# Mutating an antibody Fv against the shkD SH2 domain

The target was the SH2 domain of the dual specificity protein kinase shkD from Dictyostelium discoideum.

Target sequence: WFHGDIVREQATSRLSKAAEGAFLIRLSSTEPKTCPFTLSMKNNQHRRIQLIDENNFTGFKIQGKTAVYNSLIELVEKCNDYPLLVPCPKFTQE

Starting Fv: VH: QITLKESGPTLVKPTQTLTLTCTVSGFSIEFYDVHWIRQPPGKALEWLGVINYEGGTYYNAAFMSRLTITKDNSKNQVVLTMNNMDPVDTATYYCARDGDDFNSLAYWGQGTLVTVSS VL: DIQMTQSPSSLSASVGDRVTITCKASQDIDDELAWYQQKPGKAPKLLIYDATSRNTGVPDRFSGSGYGTDFTFTISSLQPEDIATYFCQQLYSKPLTFGQGTKLEIK

Co-folded model of the target and the binder:
Amino acid sequence: WFHGDIVREQATSRLSKAAEGAFLIRLSSTEPKTCPFTLSMKNNQHRRIQLIDENNFTGFKIQGKTAVYNSLIELVEKCNDYPLLVPCPKFTQE
Amino acid sequence: QITLKESGPTLVKPTQTLTLTCTVSGFSIEFYDVHWIRQPPGKALEWLGVINYEGGTYYNAAFMSRLTITKDNSKNQVVLTMNNMDPVDTATYYCARDGDDFNSLAYWGQGTLVTVSS
Amino acid sequence: DIQMTQSPSSLSASVGDRVTITCKASQDIDDELAWYQQKPGKAPKLLIYDATSRNTGVPDRFSGSGYGTDFTFTISSLQPEDIATYFCQQLYSKPLTFGQGTKLEIK
């Protein structure tokens, strides 16, 4: 599900071919210092992921939501705010 | 630089059809949804509808009987058509797009005032 | 349709004051709320997205809070250039709907 340094257009293109409930995480295009990652889902749904870094504690939080996760893996596995059901494929087969 | 610009007639007679074109630059509507919003003078903003990146549309039920949104990806243009115009439809009309990493409407056109009168 | 009710409808404050505007949704919209500033003759400008997040280039004095139905927009220290009308908007479900606006004036 981690697609790295892809832009919004690439995320939309990959997700348009994916199954319902598909998602990916990419690097944010704007202001990456505080929100280095973006959660992208089908139907052009995009949400920034805030990095919380205090007192040697690192956490990840979907902007506007309350839950804080210890890793992106934990976020993807435990998120209840969105249906993150299927990892979006990185490469289009066909 | 991302820009949206509304163009079309500024004066329309009652019962006529309004056609407005949103011409965009700095992004491709092939990958972004484009919204139409209007604001009657001195009043609140009213959302009219959206055309998604695949060409699917969703209209506000209040306008749906006389509203059509279409697009041409090759021209980077989105077209609003509203039939049977009435003086109450006098408003500034905007097209808008979401942000790169979020869905709130980060980019707006300058707007075009459309007056409906005899 | 989700109705957005802003309070107050108008507000007069002095430079340096803390200004607070509230927005109430007719149903739970999670965090899917934006705040806009609109100056006369201009298009709306996005200030806050996802209830709490400042858009690029928006000064630190602007902030948003809330989740569910009750949302607050705050200007921590009012500046002369902040004279405008402010709107909330929900993005939870279509049709997207706006609050009626709050006109902010300087005393």

The site ran from a helical patch (R8, E9, T12, S16) across arginine-rich strands (R26, T38, Q45 to R48) to loops containing S28 to T30, N43, N44 and Q63 to K65. Target residues carry no prefix here, while H: and L: mark the binder's heavy and light chains, each numbered sequentially. Every complex was modeled, so all contacts and outcomes are predictions rather than measurements.

Each candidate was compared with its parent, the best design up to that point.

## 1. H:Y53->H

H:Y53->H, in CDR-H2, was predicted to be harmless. Tyrosine had rested against T12, S16, N43 and N44. Histidine packed only with T12 and N44 but hydrogen-bonded to S16 and N44, apparently an even trade. The starting design remained the parent.

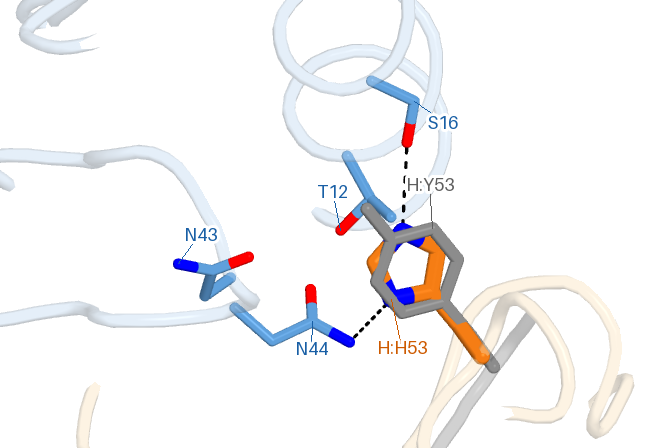
H:Y53->H, with the old side chain gray, the new one orange, and target residues T12, S16, N43 and N44 blue. The close-ups each come from a single predicted structure, whose polar contacts are dashed; the text counts only contacts that most of the models share.

## 2. H:Y53->N

H:Y53->N performed about like the parent in silico. The smaller asparagine touched only T12, and H:D101 lost its salt bridge to R48. The contacts did not explain why these losses cost so little.

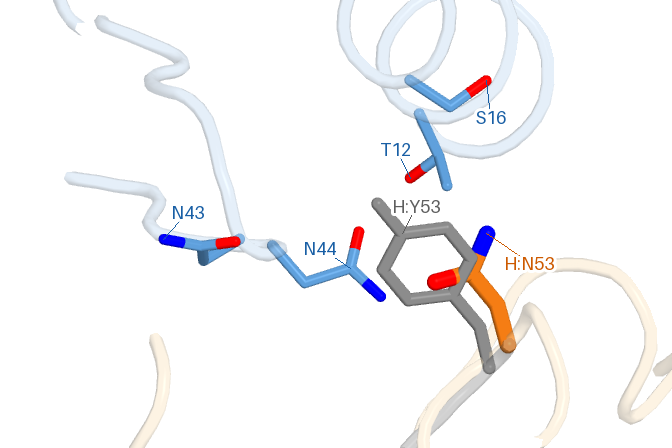
H:Y53->N beside T12, S16, N43 and N44.

## 3. H:Y53->P and L:E32->F

Combining H:Y53->P with L:E32->F was predicted to be very harmful. No reliable binding pose emerged. Proline may have distorted CDR-H2, and phenylalanine in CDR-L1 could not replace glutamate's salt bridge to R47, but their effects were not separated.

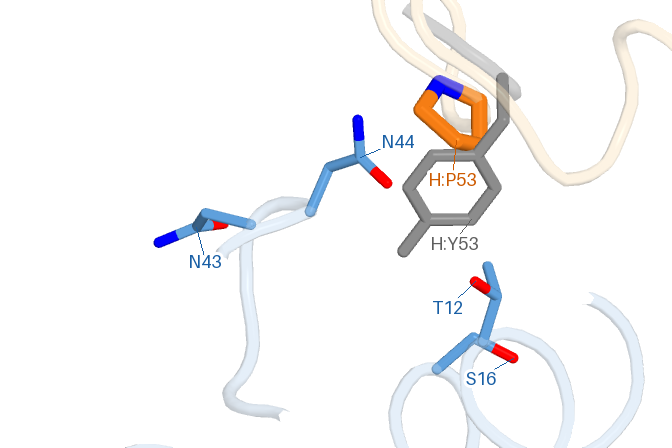
H:Y53->P with T12, S16, N43 and N44.

## 4. H:F31->Y

H:F31->Y, in CDR-H1, was expected neither to help nor to hurt. Either ring lay against E9, and the backbone hydrogen bond to N44 persisted. The added hydroxyl found no target partner.

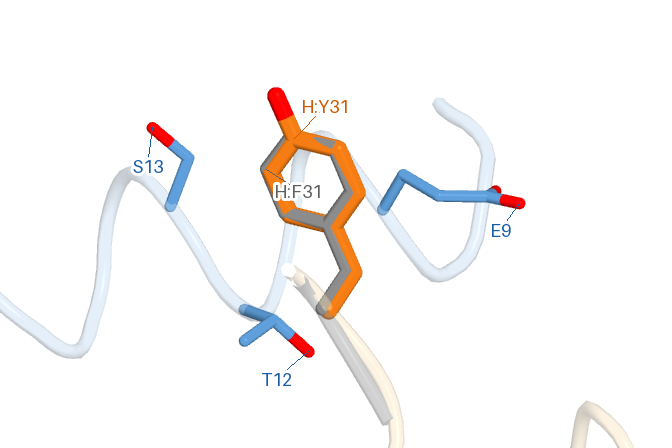
H:F31->Y near E9, T12 and S13.

## 5. H:F31->L and H:D101->E

The candidate carrying H:F31->L and H:D101->E badly underperformed in silico. It could not be placed on the target with confidence. In the parent, H:F31 had leaned on E9, while H:D101 in CDR-H3 had formed salt bridges with R26 and R48 and hydrogen bonds with S29, T30 and T38. Losing the ring, lengthening the acid or doing both could have been responsible.

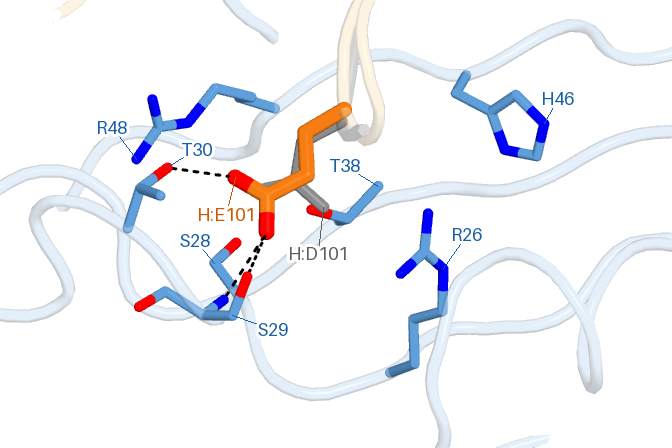
H:D101->E among R26, S28 to T30, T38 and R48.

## 6. H:F31->Y and H:N103->Q

Together, H:F31->Y and H:N103->Q were predicted to diminish binding. Tyrosine kept the E9 and N44 contacts. Glutamine, in CDR-H3, still hydrogen-bonded to the backbone of N44 and H46 and also touched Q45. However, L:D31 stopped packing against K65, and L:Y49 lost its hydrogen bond to Q63. Since tyrosine alone had been neutral on this parent, the longer amide was the likelier cause.

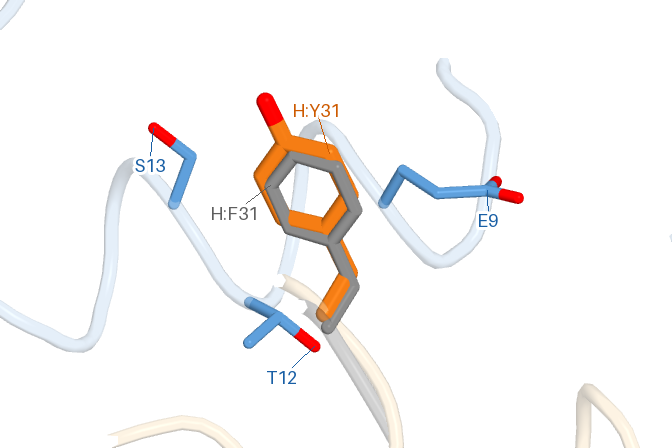
H:F31->Y alongside E9, T12 and S13.

## 7. L:N55->Q

Predicted binding was essentially unchanged by L:N55->Q. Neither amide made lasting contact with the target from this CDR-L2 position.

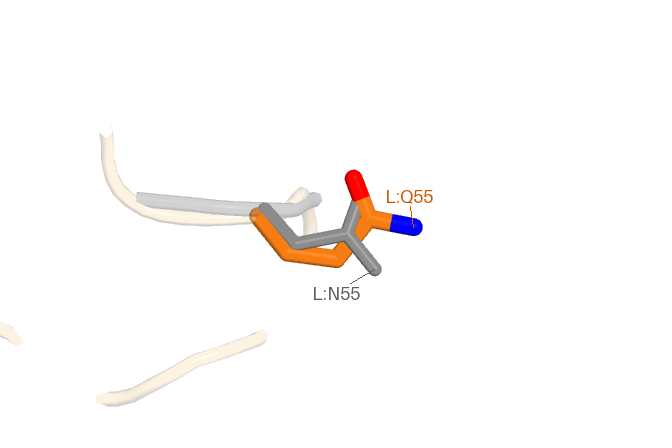
L:N55->Q, with no target residue close enough to draw.

## 8. L:K94->Y

L:K94->Y, in CDR-L3, was predicted to be harmless but was not kept. Neither side chain steadily engaged the target. The salt bridge from L:D30 to K65 disappeared, suggesting that it was dispensable.

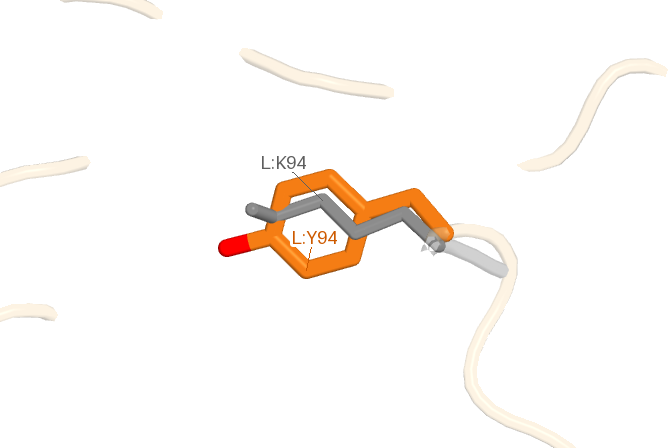
L:K94->Y, with no target residue in drawing range.

## 9. H:Y53->F and H:D101->E

Pairing H:Y53->F with H:D101->E was predicted to boost binding, and this candidate became the parent. Phenylalanine stayed against T12, S16 and N44 but left N43. Glutamate gave up the R26 salt bridge and the T38 hydrogen bond, while retaining the R48 salt bridge and the bonds to the S29 and T30 backbone. It added a hydrogen bond to S29 and a backbone-to-backbone bond with R48.

A carboxylate suits a pocket lined with arginine, hydroxyls and backbone amides, and the extra reach may have improved its fit. Neither mutation was tested alone, though, and the same glutamate had fared poorly in candidate 5.

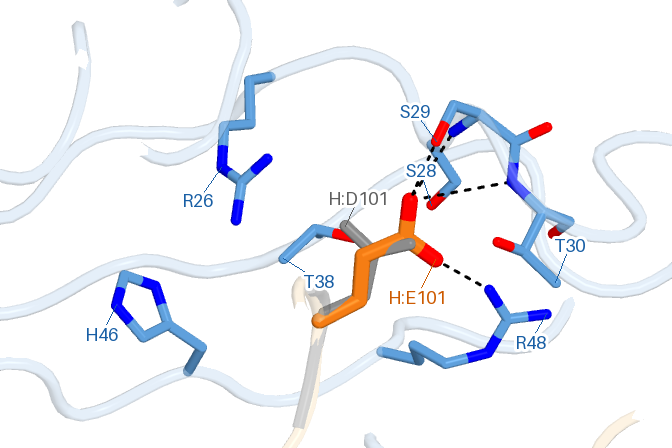
H:D101->E among R26, S28 to T30, T38 and R48.

## 10. H:Y32->D and H:G99->Q

H:Y32->D with H:G99->Q was expected to hurt severely. Modeling gave no dependable complex. The CDR-H1 tyrosine had packed against R8 and E9 and hydrogen-bonded to E9, while the CDR-H3 glycine had bonded to R8 through its backbone. Aspartate may have repelled E9, or glutamine may have crowded the loop.

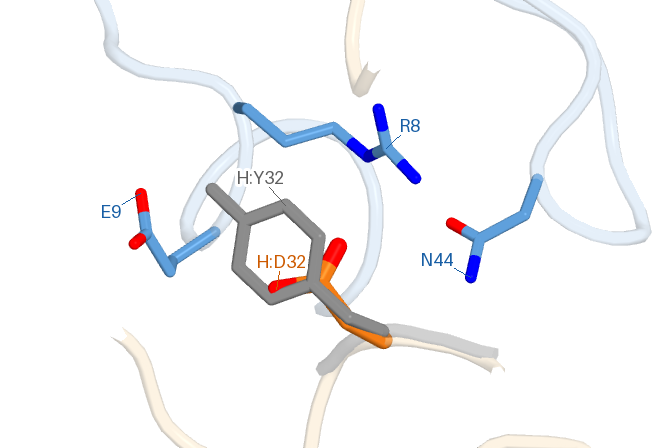
H:Y32->D laid onto the parent's pose, with R8, E9 and N44.

## 11. H:E101->F and L:T52->L

With H:E101->F and L:T52->L, the Fv underperformed in silico. Phenylalanine lay against T38, H46, R47 and R48 but lacked glutamate's salt bridge and hydrogen bonds. In CDR-L2, threonine had only grazed G64, and leucine made no steady contact. Among other shifts, H:Y32 let go of E9. The lost polar network was a plausible cause, though it was not isolated.

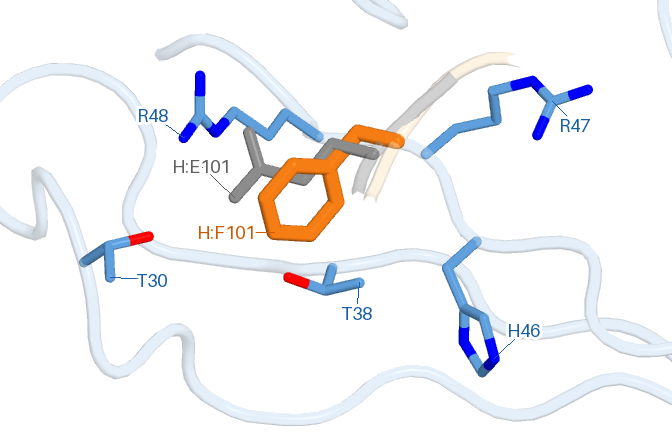
H:E101->F, with the parent laid onto the new pose near T30, T38 and H46 to R48.

## 12. H:F31->M and H:E101->T

H:F31->M plus H:E101->T was predicted to diminish binding sharply. The binding pose became uncertain. Methionine removed the ring beside E9, and the short, uncharged threonine could not form a salt bridge with R48. Either loss may have mattered.

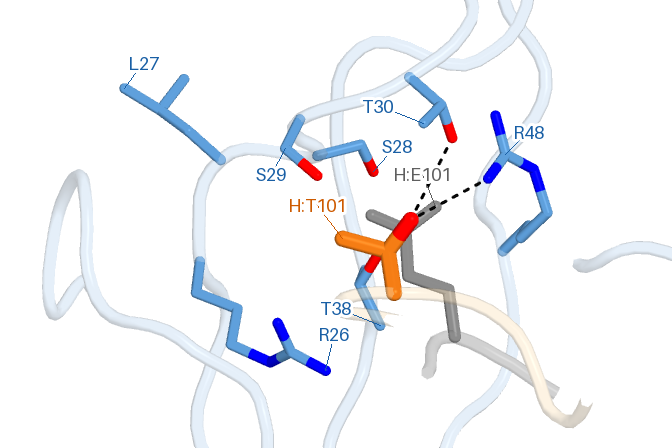
H:E101->T with R26 to T30, T38 and R48.

## 13. H:G99->S

H:G99->S outperformed the parent in silico and was carried forward. Serine preserved the backbone hydrogen bond to R8, and neighboring H:D100 now packed against that arginine, although H:E101 lost its backbone bond to R48. Serine made no new target contact itself, so it may have steadied CDR-H3 by being less flexible than glycine.

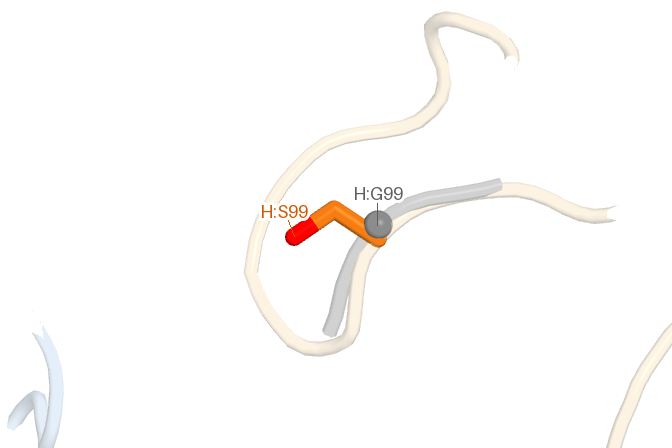
H:G99->S, with no target residue near enough to draw.

## 14. L:D31->N

The CDR-L1 mutation L:D31->N was predicted to be very harmful. Asparagine still sat against G64 and K65, but hydrogen bonds to K65 and the Q63 backbone replaced the K65 salt bridge. Heavy-chain contacts also shifted, with H:D100 no longer packing against R8. Because the two side chains are nearly the same size, the missing charge was the likely cause.

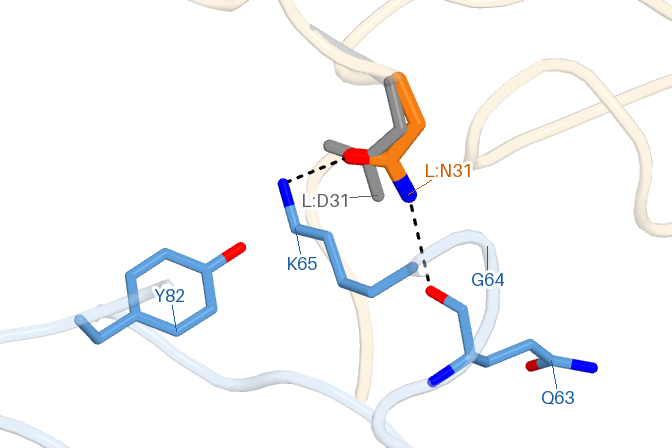
L:D31->N beside Q63, G64, K65 and Y82.

## 15. H:E101->D and H:N103->E

H:E101->D combined with H:N103->E was expected to hurt greatly. Aspartate paired with R26 instead of R48. The new glutamate touched Q45 and kept the bond to the H46 backbone but lost the one to N44, perhaps because a carboxylate cannot donate a hydrogen bond as an amide does. The individual contributions remained unknown.

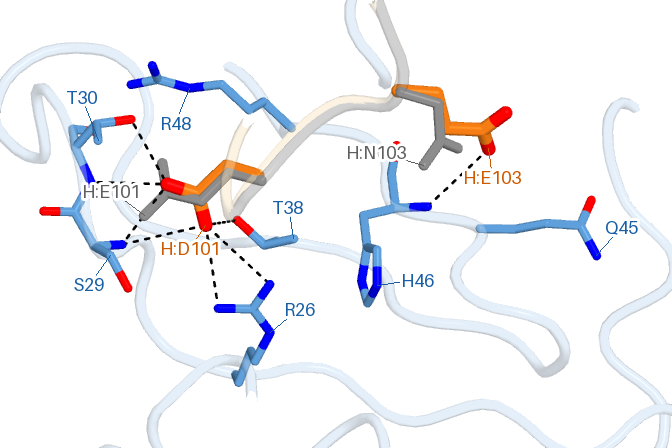
H:E101->D and H:N103->E with R26, S29, T30, T38, Q45, H46 and R48.

## 16. H:F31->Y

On this parent, H:F31->Y was predicted to be harmful. Phenylalanine had by now come to touch T12 as well as E9, whereas tyrosine packed only against E9. The backbone bond to N44 survived, but H:N103 lost its hydrogen bonds to N44 and H46. Given the neutral result in candidate 4, tolerance for the hydroxyl apparently depended on the surrounding loops.

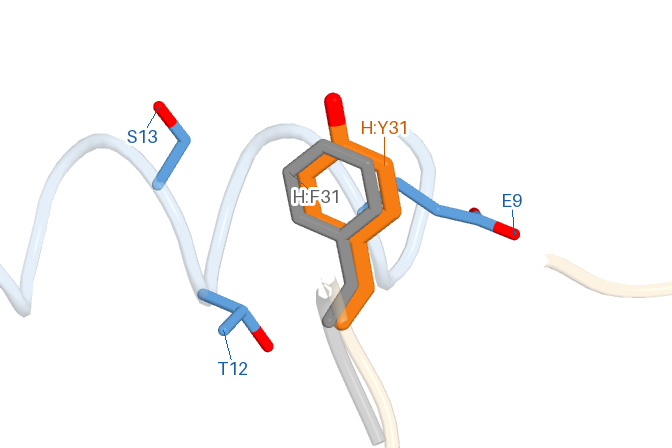
H:F31->Y next to E9, T12 and S13.

## The best design and what the predictions favored

Candidate 13, carrying H:Y53->F, H:G99->S and H:D101->E, was best overall. It far outperformed the starting Fv in silico, with moderate confidence in its modeled interface.

Final Fv: VH: QITLKESGPTLVKPTQTLTLTCTVSGFSIEFYDVHWIRQPPGKALEWLGVINFEGGTYYNAAFMSRLTITKDNSKNQVVLTMNNMDPVDTATYYCARDSDEFNSLAYWGQGTLVTVSS VL: DIQMTQSPSSLSASVGDRVTITCKASQDIDDELAWYQQKPGKAPKLLIYDATSRNTGVPDRFSGSGYGTDFTFTISSLQPEDIATYFCQQLYSKPLTFGQGTKLEIK

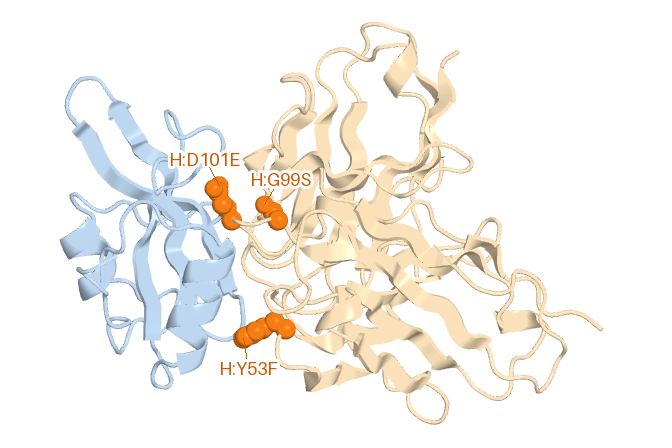
The final complex, with the target pale blue, the binder pale orange and the mutated side chains as orange spheres.

The predictions favored acids facing the target's basic residues, most clearly L:D31 at K65 and, on evidence from paired mutations, H:E101 at R48 and the S28 to T30 loop. L:E32 and H:D98 also paired with R47 and R8, though neither was tested alone. Along the helix, the favored design used the aromatic rings of H:F31, H:Y32 and H:F53, with the last position also tolerating histidine or asparagine in the starting Fv. CDR-H3 did best with serine at H:99 and the short amide of H:N103 facing the target backbone.

The models argued against neutralizing L:D31 or adding a hydroxyl to H:F31 in the final design. Less directly, they disfavored uncharged residues at H:101, longer side chains at H:103, nonaromatic ones at H:31 or H:32, and proline at H:53.